# A minibinder against Halarchaeum acidiphilum protein-disulfide isomerase

The starting design was an 85-residue minibinder that laid one strand and one helix against protein-disulfide isomerase from Halarchaeum acidiphilum. All structures and outcomes described here were computed rather than measured, so real binding may differ.

Target sequence, possibly a single domain: MTVTVFEDYACPHCAHYATEVMPRIVENYTKPGTVRYEHRDFPIPVSEEWSWAGANAARAVQDALDDAAFFEYTHTLFAHQDAYVDAGARGYDYLGTVAARRRAGSTRPT

Starting binder: DIEDLVRQNTDDGLKIVVEQPLNKDEELIILAVLKKGTAKKILKNLKTGKLKSRKAKISKDFDKFFKKIVNFMQKFGGGDIYIIQ

Predicted complex (target, then binder):
């Protein structure tokens, strides 16, 4: 059984889901093995530049590391949308800083 | 419309059970897709109130609501859940 979620990294409703709903699904169903969790990028877009910048940055983390790092990265982005959405050069700095932190801290395979 | 979503997806091999929050500020659309051949049973249960819509807030009520969806789908041979925002 698969749970597939469609998200836009610049969408406030997606941020609310990622911080308030997703952890419950992961803890109660994904970690026990009841469901597989799948994320699909779904830029509406709320912000043309930042919906795609978030998605591209998260997939780069996934490609460089693994799915666990991907989901930790996406959770961090959704918890801190104000740090990158429409934030200009600081937004790209933020996306890169969080990505570098994932690479430095990744010591457990998933 | 929930019924239109169910009909459209059952024709493409998707089966859906949909419960929506009470108001638009708490909207979370959940499309539950069952194995092909159970769609008519899901539609009948939706119309007869067996799968009662619930006032689901993102909180404790969501946990109860989502648990019932997962349990229901496991009883009917599994399937897929789509969450749309």
């Amino acid at each position: 059984m698969t749970v597939t979620v469609f998200e836009d990294y610049a969408c406030p409703h997606c941020a609310h889901y990622a911080t308030e709903v997703m952890p419950r699904i992961v803890e109660n169903y994904t970690k026990p093995g009841t469901v597989r969790y799948e994320h699909r990028d779904f830029p509406i877009p709320v912000s043309e530049e930042w919906s795609w910048a978030g998605a591209n940055a998260a997939r780069a983390v996934q490609d460089a590391l693994d799915d666990a790092a991907f989901f930790e990265y996406t959770h961090t982005l959704f918890a801190h949308q104000d740090a990158y959405v429409d934030a200009g050069a600081r937004g790209y700095d933020y996306l890169g800083t969080v990505a570098a932190r994932r690479r430095a801290g990744s010591t457990r395979p998933t | 419309d929930i019924e239109d979503l169910v009909r459209q997806n059952t024709d493409d091999g998707l089966k859906i059970v949909v419960e929506q929050p009470l108001n638009k500020d708490e909207e979370l659309i959940i499309l539950a897709v069952l194995k092909k051949g159970t769609a008519k049973k899901i539609l009948k249960n939706l119309k007869t109130g067996k799968l009662k819509s619930r006032k689901a807030k993102i909180s404790k009520d969501f946990d109860k609501f989502f648990k019932k969806i997962v349990n229901f789908m496991q009883k009917f041979g599994g399937g897929d859940i789509y969450i749309i925002q």

The binder's fifth strand paired with a target strand, Ile81 and Ile83 making backbone hydrogen bonds to target Thr2, Thr4 and Phe6. On its second helix, Phe62, Phe66 and Val70 covered a hydrophobic patch of target Met1, Val21, Ile25 and Tyr29, while the binder's Asp63 formed a salt bridge with target Arg24.

Each round altered the current lead, the best design so far, and was compared with it. Residues belong to the binder unless marked as the target's.

## The pairing strand and its surroundings

Round 1 made Gln74Asn/Gln85Glu. Gln74 had touched target Met1, and Gln85 had rested on target Cys14 and Tyr17, hydrogen bonding to the cysteine's backbone. Predicted affinity fell sharply, and no reliable pose emerged. The new carboxylate may have been repelled by nearby target Glu7, though the shorter Asn74 could also have contributed.

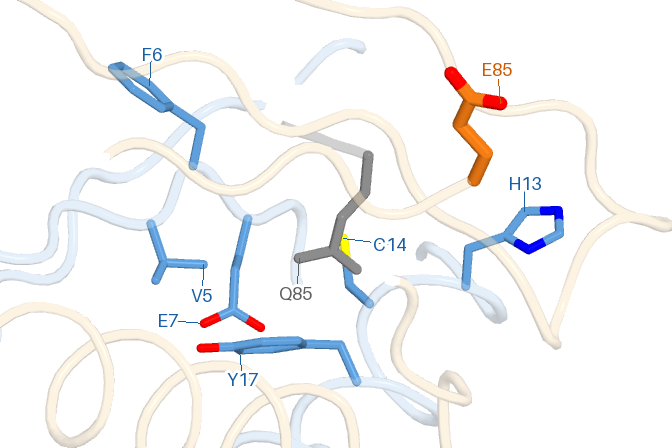
Gln85Glu overlaid on the earlier pose, with the old side chain gray, the new one orange, and target residues including Glu7, Cys14 and Tyr17 blue. The close-ups each come from a single predicted structure, whose polar contacts are dashed; only those that persist from model to model count as bonds in the text.

In round 2, Leu28Asp/Lys60Phe replaced a leucine lying against target Tyr17 and Val21 and a loop lysine with no lasting contact. The variant ranked far lower and could not be placed with confidence. Burying a charge against hydrophobic side chains is costly, which makes Asp28 the likelier cause.

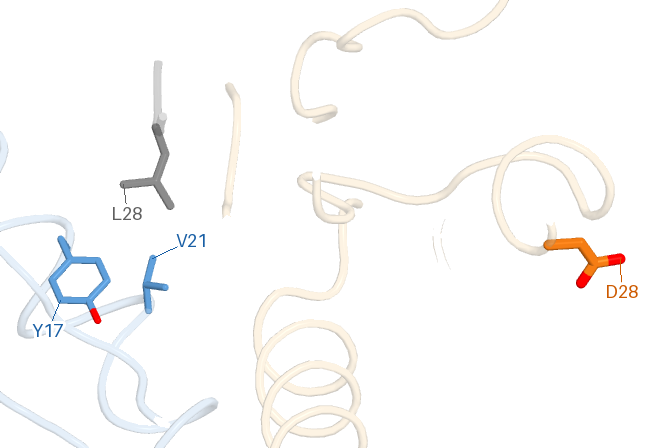
Leu28Asp overlaid on the earlier pose beside target Tyr17 and Val21.

Round 3 tried Gly79Pro/Ile84Met at either end of the pairing strand. Gly79 had grazed target Met1 and Thr2, and Ile84 had leaned on target Phe6. The design was predicted to bind worse, with an uncertain pose. Proline restricts the backbone and methionine favors strands less than isoleucine, so either could have loosened the pairing.

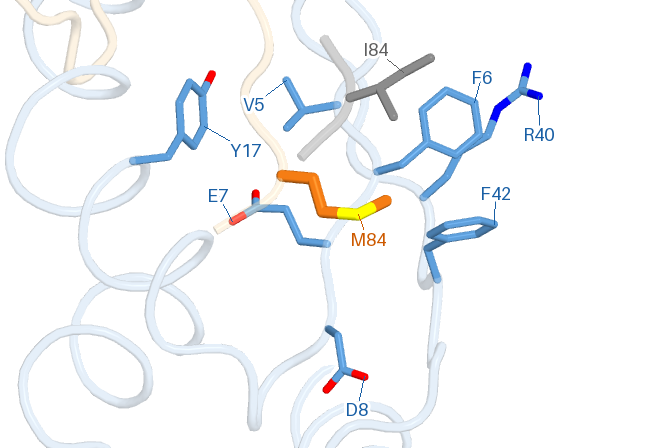
Ile84Met overlaid on the earlier pose near target Phe6, Arg40 and Phe42.

Round 4, Val70Lys/Met73Arg, changed the second helix where Val70 met target Met1 and Tyr29 and Met73 brushed target Met1. Predicted affinity fell. No dependable complex was modelled, plausibly because two positive charges suited this nonpolar patch poorly.

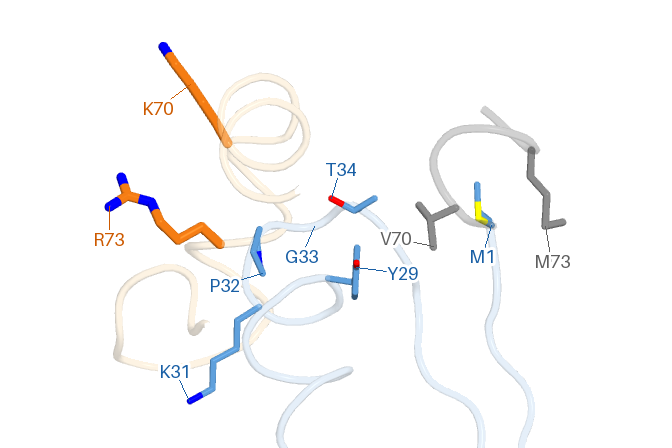
Val70Lys/Met73Arg overlaid on the earlier pose near target Met1, Tyr29 and Thr34.

Round 5 made Leu51Glu/Asp80Glu. Leu51 had no consistent target contact, and Asp80 only skimmed target Thr2. Predicted affinity rose, and this variant became the current lead. Neither glutamate added a contact, but Gly79 gained a backbone hydrogen bond to target Thr2, Phe66 reached target Val3, and Asp63 settled against target Arg24. The benefit was probably indirect and could not be assigned to either substitution alone.

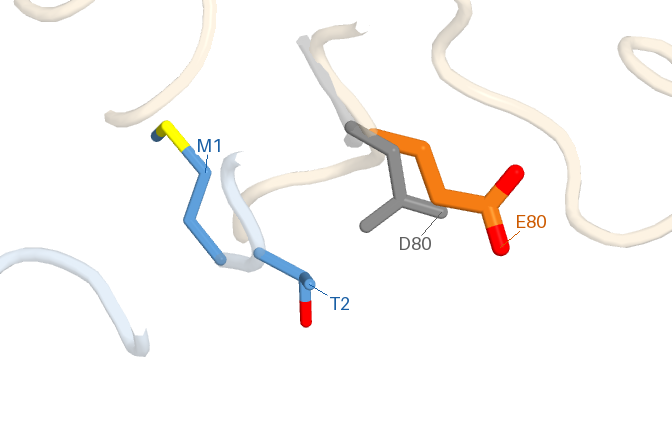
Asp80Glu beside target Met1 and Thr2.

## The periphery of the interface

Round 6 added Gln8Arg/Lys35Ser to that new lead, at first-helix and loop positions that had no regular contact with the target. The design ranked lower. The new residues made no steady contact either, and Phe66 lost target Val3. The contacts offered no direct explanation.

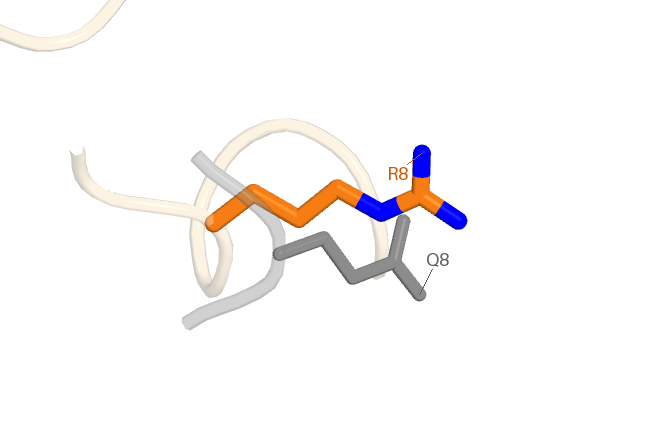
Gln8Arg with the old binder overlaid on the new pose and no target residue near enough to draw.

In round 7, Lys47Gln/Met73Trp replaced residues that, in the current lead, touched target Phe42 and Met1, respectively. The pair was expected to hurt badly and left the pose unresolved. Tryptophan may have been too bulky beside target Met1, or the long lysine side chain may have been missed.

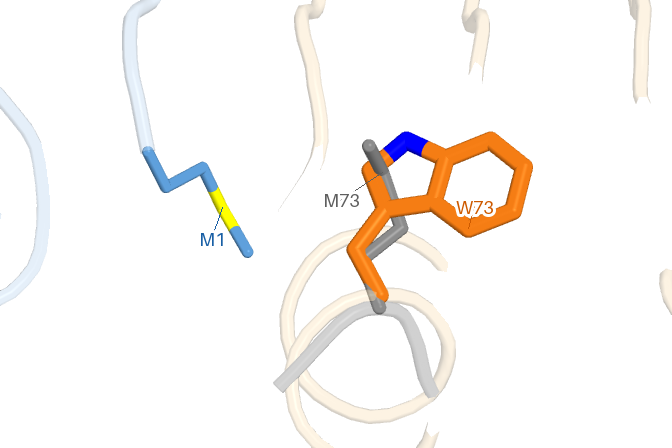
Met73Trp beside target Met1.

## Side chains of the strand and second helix

Round 8 tested Glu26Lys/Tyr82Glu. Glu26 had lain against target His13 and His16, and Tyr82 across target Thr4 and Phe6. Predicted affinity dropped steeply, with no trustworthy placement. Glutamate probably could not replace the ring's broad packing surface, and the charge reversal near the histidines may have added to the cost.

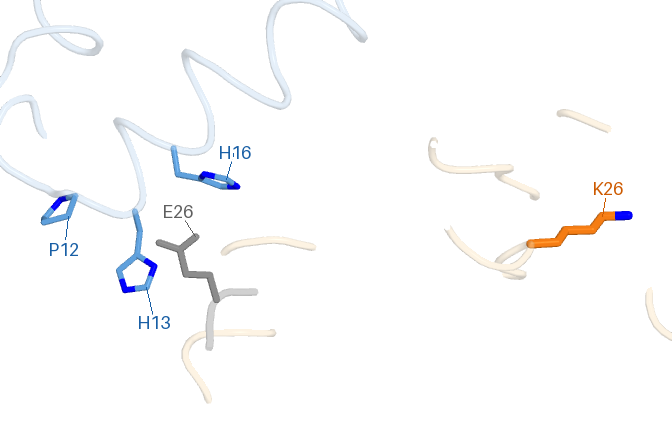
Glu26Lys overlaid on the earlier pose near target Pro12, His13 and His16.

Round 9 made Ile81Phe/Tyr82Phe. Ile81 had sat on target Val3 while its backbone bonded to target Thr2 and Thr4, and Tyr82 had covered target Thr4 and Phe6. The variant ranked far lower and had no reliable pose. Position 82 lost only a hydroxyl, so crowding by the ring at 81 seemed the likelier reason.

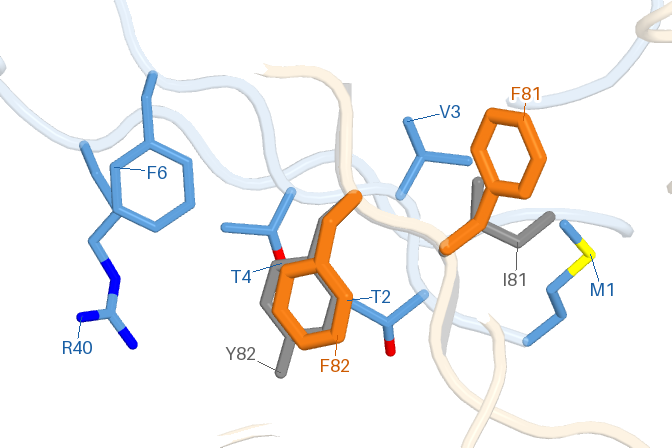
Ile81Phe/Tyr82Phe beside target Thr2, Val3, Thr4 and Phe6.

Round 10, Phe62Leu/Gln85Leu, replaced the ring spanning target Val21 and Ile25 and the terminal glutamine resting on target Cys14. The design was predicted to bind worse. Leu85 touched target Glu7, Cys14 and Tyr17, but Leu62 reached only target Val21. Leu22 also traded target Val21 for target Tyr17, which Leu28 lost. Wider contact at the terminus apparently did not offset thinner packing along the helix.

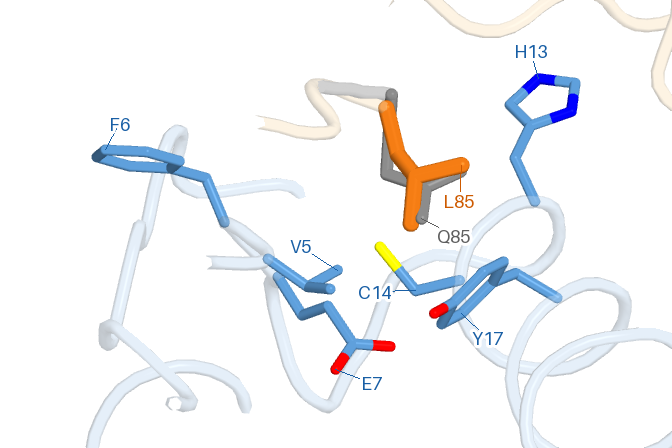
Gln85Leu near target Glu7, Cys14 and Tyr17.

In round 11, Leu22Ile/Lys67Pro altered a leucine touching target His16 and Val21 and a lysine now only grazing target Tyr29. Predicted affinity fell greatly, and the binder's position became uncertain. Proline lacks the amide hydrogen that a helix needs, so it may have distorted the second helix.

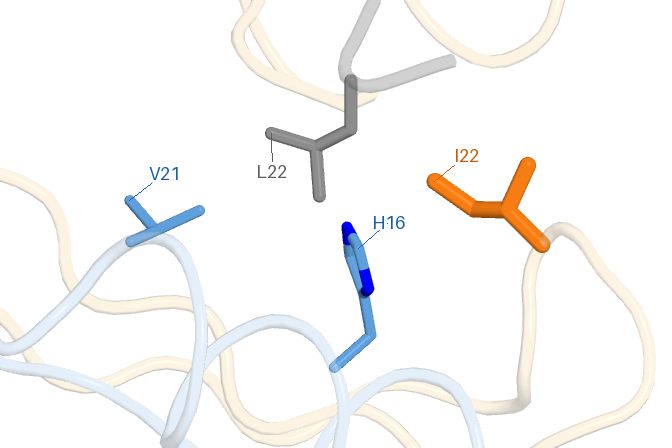
Leu22Ile overlaid on the earlier pose beside target His16 and Val21.

Round 12 tried Glu80Pro/Ile81Phe. Glu80 had lightly touched target Thr2, next to Ile81 with its strand pairing and its contact on target Val3. This design ranked much lower, without a dependable pose. Proline could have bent the strand, and the phenylalanine may again have fitted poorly.

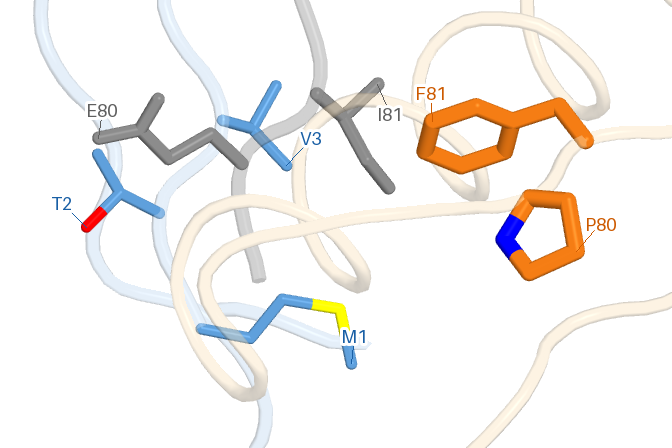
Glu80Pro/Ile81Phe overlaid on the earlier pose beside target Met1, Thr2 and Val3.

Round 13 made Leu28Tyr/Asp63Met, where Leu28 had met target Tyr17 and Asp63 held the salt bridge to target Arg24. The variant was predicted to bind far worse. Met63 lay against target Arg24 and Ile25, but Tyr28 found no stable partner and the pose shifted. Leu22, Leu43 and Phe62 lost target Val21, Phe6 and Ile25, respectively. Either the missing charge pair or the larger ring could have displaced the binder.

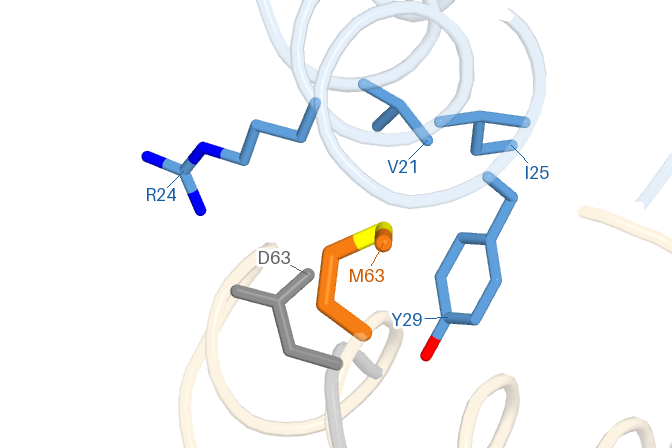
Asp63Met near target Val21, Arg24, Ile25 and Tyr29.

Round 14, Phe62Met/Tyr82Ala, exchanged two rings, the first on target Val21 and Ile25 and the second on target Thr4 and Phe6. Predicted affinity fell sharply. Met62 kept only target Val21, and Ala82 only target Phe6. Hydrogen bonds appeared from Glu26 to target His16 and from Glu80 to target Thr4, and Gln85 reached target His13, but these gains seemingly could not replace the aromatic packing.

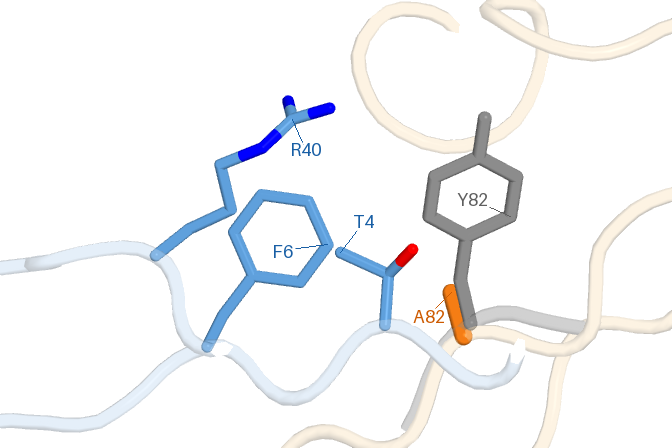
Tyr82Ala beside target Thr4, Phe6 and Arg40.

In round 15, Asp63Pro/Phe66His changed the partner of target Arg24 and the ring nestled among target Val3, Ile25 and Tyr29. The pair was expected to hurt severely, and no clear pose remained. A lost salt bridge, a proline in the helix and a more polar ring in a hydrophobic site were all plausible causes.

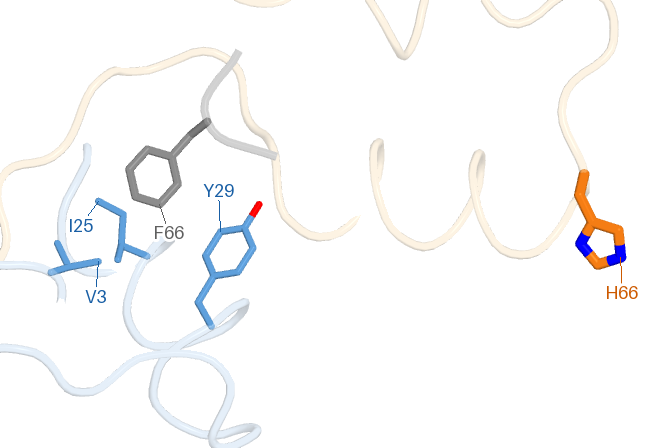
Phe66His overlaid on the earlier pose among target Val3, Ile25 and Tyr29.

Round 16 tested Phe66Leu/Ile81Phe. Both old residues had touched target Val3, and Phe66 also met target Ile25 and Tyr29. The design ranked far lower and could not be reliably placed. Shrinking one side chain apparently did not compensate for enlarging the other. All three variants carrying Ile81Phe fared badly, although it was never tried alone.

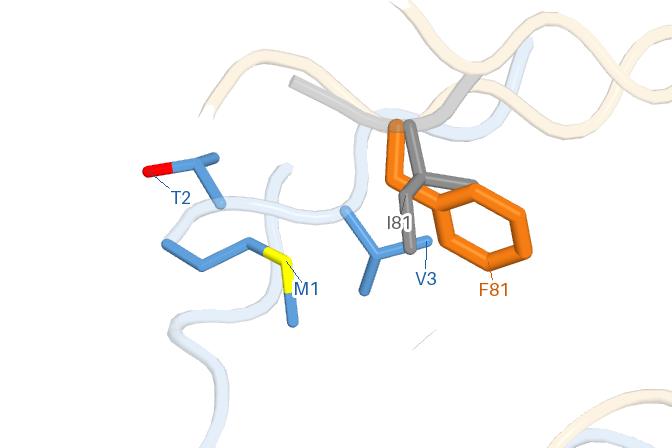
Ile81Phe beside target Met1, Thr2 and Val3.

Round 17 made Asp63His/Val70Trp, replacing the aspartate paired with target Arg24 and the valine on target Met1 and Tyr29. Predicted affinity dropped steeply, leaving the pose in doubt. Histidine could not supply the negative charge, and tryptophan may have overfilled the valine's space.

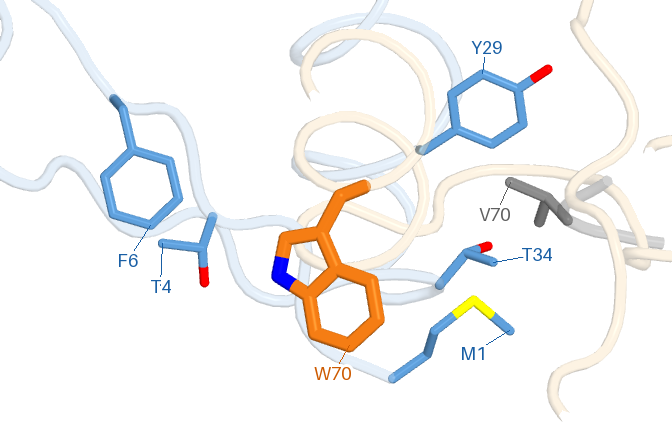
Val70Trp overlaid on the earlier pose near target Met1, Tyr29 and Thr34.

## The two ends of the binder

Round 18 tried Ile84Phe/Gln85Lys, whose old residues had rested on target Phe6 and Cys14, respectively. The variant ranked lower. Phe84 kept target Phe6, while Lys85 formed a salt bridge with target Glu7, bonded to the backbone of target Phe6, and touched target His13, Cys14 and Tyr17. However, Leu43, Asp63 and Phe66 lost packing against target Phe6, Arg24 and Val3, respectively. The richer terminal contacts may have come at the expense of the helix's fit.

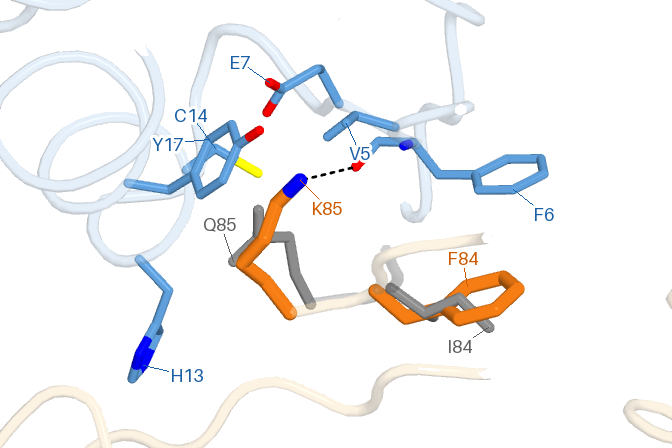
Ile84Phe/Gln85Lys near target Phe6, Glu7, His13, Cys14 and Tyr17.

Round 19 made Gln8Arg/Lys41Ile, in the first helix and third strand, where neither old residue had a lasting target contact. Predicted affinity rose greatly, and the variant became the current lead. Arg8 and Ile41 made no steady contact themselves, but Ile2 and Val6 now met target Phe6, and Glu3 met target Phe42. Meanwhile Leu22 left target Val21, and Glu26 left target His13 and His16. The substitutions may have repositioned the first helix through changes within the binder. Gln8Arg had ranked lower alongside Lys35Ser, which pointed toward Lys41Ile or the combination without isolating either.

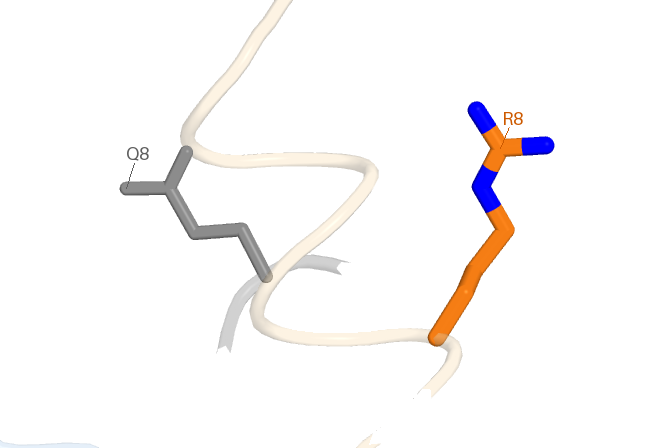
Gln8Arg with the old binder overlaid on the new pose and no target residue within drawing range.

## The whole interface

The round 19 design was the best overall. It carried Gln8Arg/Lys41Ile/Leu51Glu/Asp80Glu, ranked far higher than the start, and had a confidently predicted interface.

Its sequence: DIEDLVRRNTDDGLKIVVEQPLNKDEELIILAVLKKGTAKIILKNLKTGKEKSRKAKISKDFDKFFKKIVNFMQKFGGGEIYIIQ

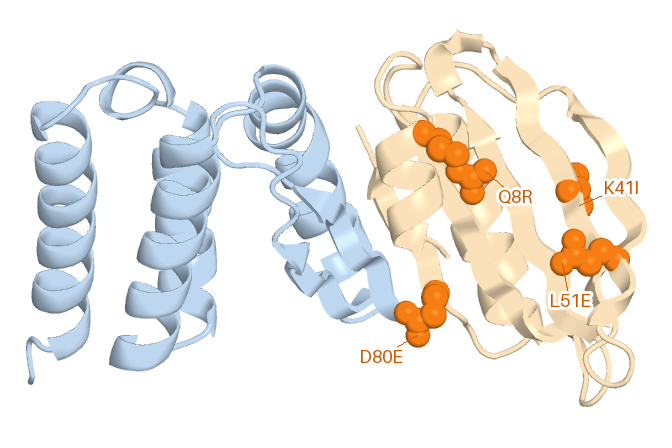
The final complex, with the target pale blue, the binder pale orange, and side chains that differ from the start as orange spheres.

The predictions favored a binder that paired its backbone with target Thr2, Thr4 and Phe6 through Gly79, Ile81 and Ile83. That strand carried branched hydrophobic side chains at 81 and 83, an aromatic ring at 82, and a neutral Gln85 against target His13, Cys14 and Tyr17. On the second helix they favored phenylalanines at 62 and 66 over target Val21, Ile25 and Tyr29, a compact Val70 and flexible Met73 by target Met1, and an acidic residue at 63 for target Arg24. The first helix supplied a further surface, with Ile2, Glu3, Val6 and Arg7 covering target Phe6 and Phe42, and Arg7 hydrogen bonding to the backbone of target Ile44.

The predictions disfavored variants with prolines in or beside the pairing strand or second helix, charges on hydrophobic patches, large rings at 70, 73 or 81, or loss of the existing rings or salt bridge. Because substitutions always came in pairs, these preferences remained inferences. Both gains in predicted affinity came from keeping the main contact residues and changing positions with little or no target contact of their own.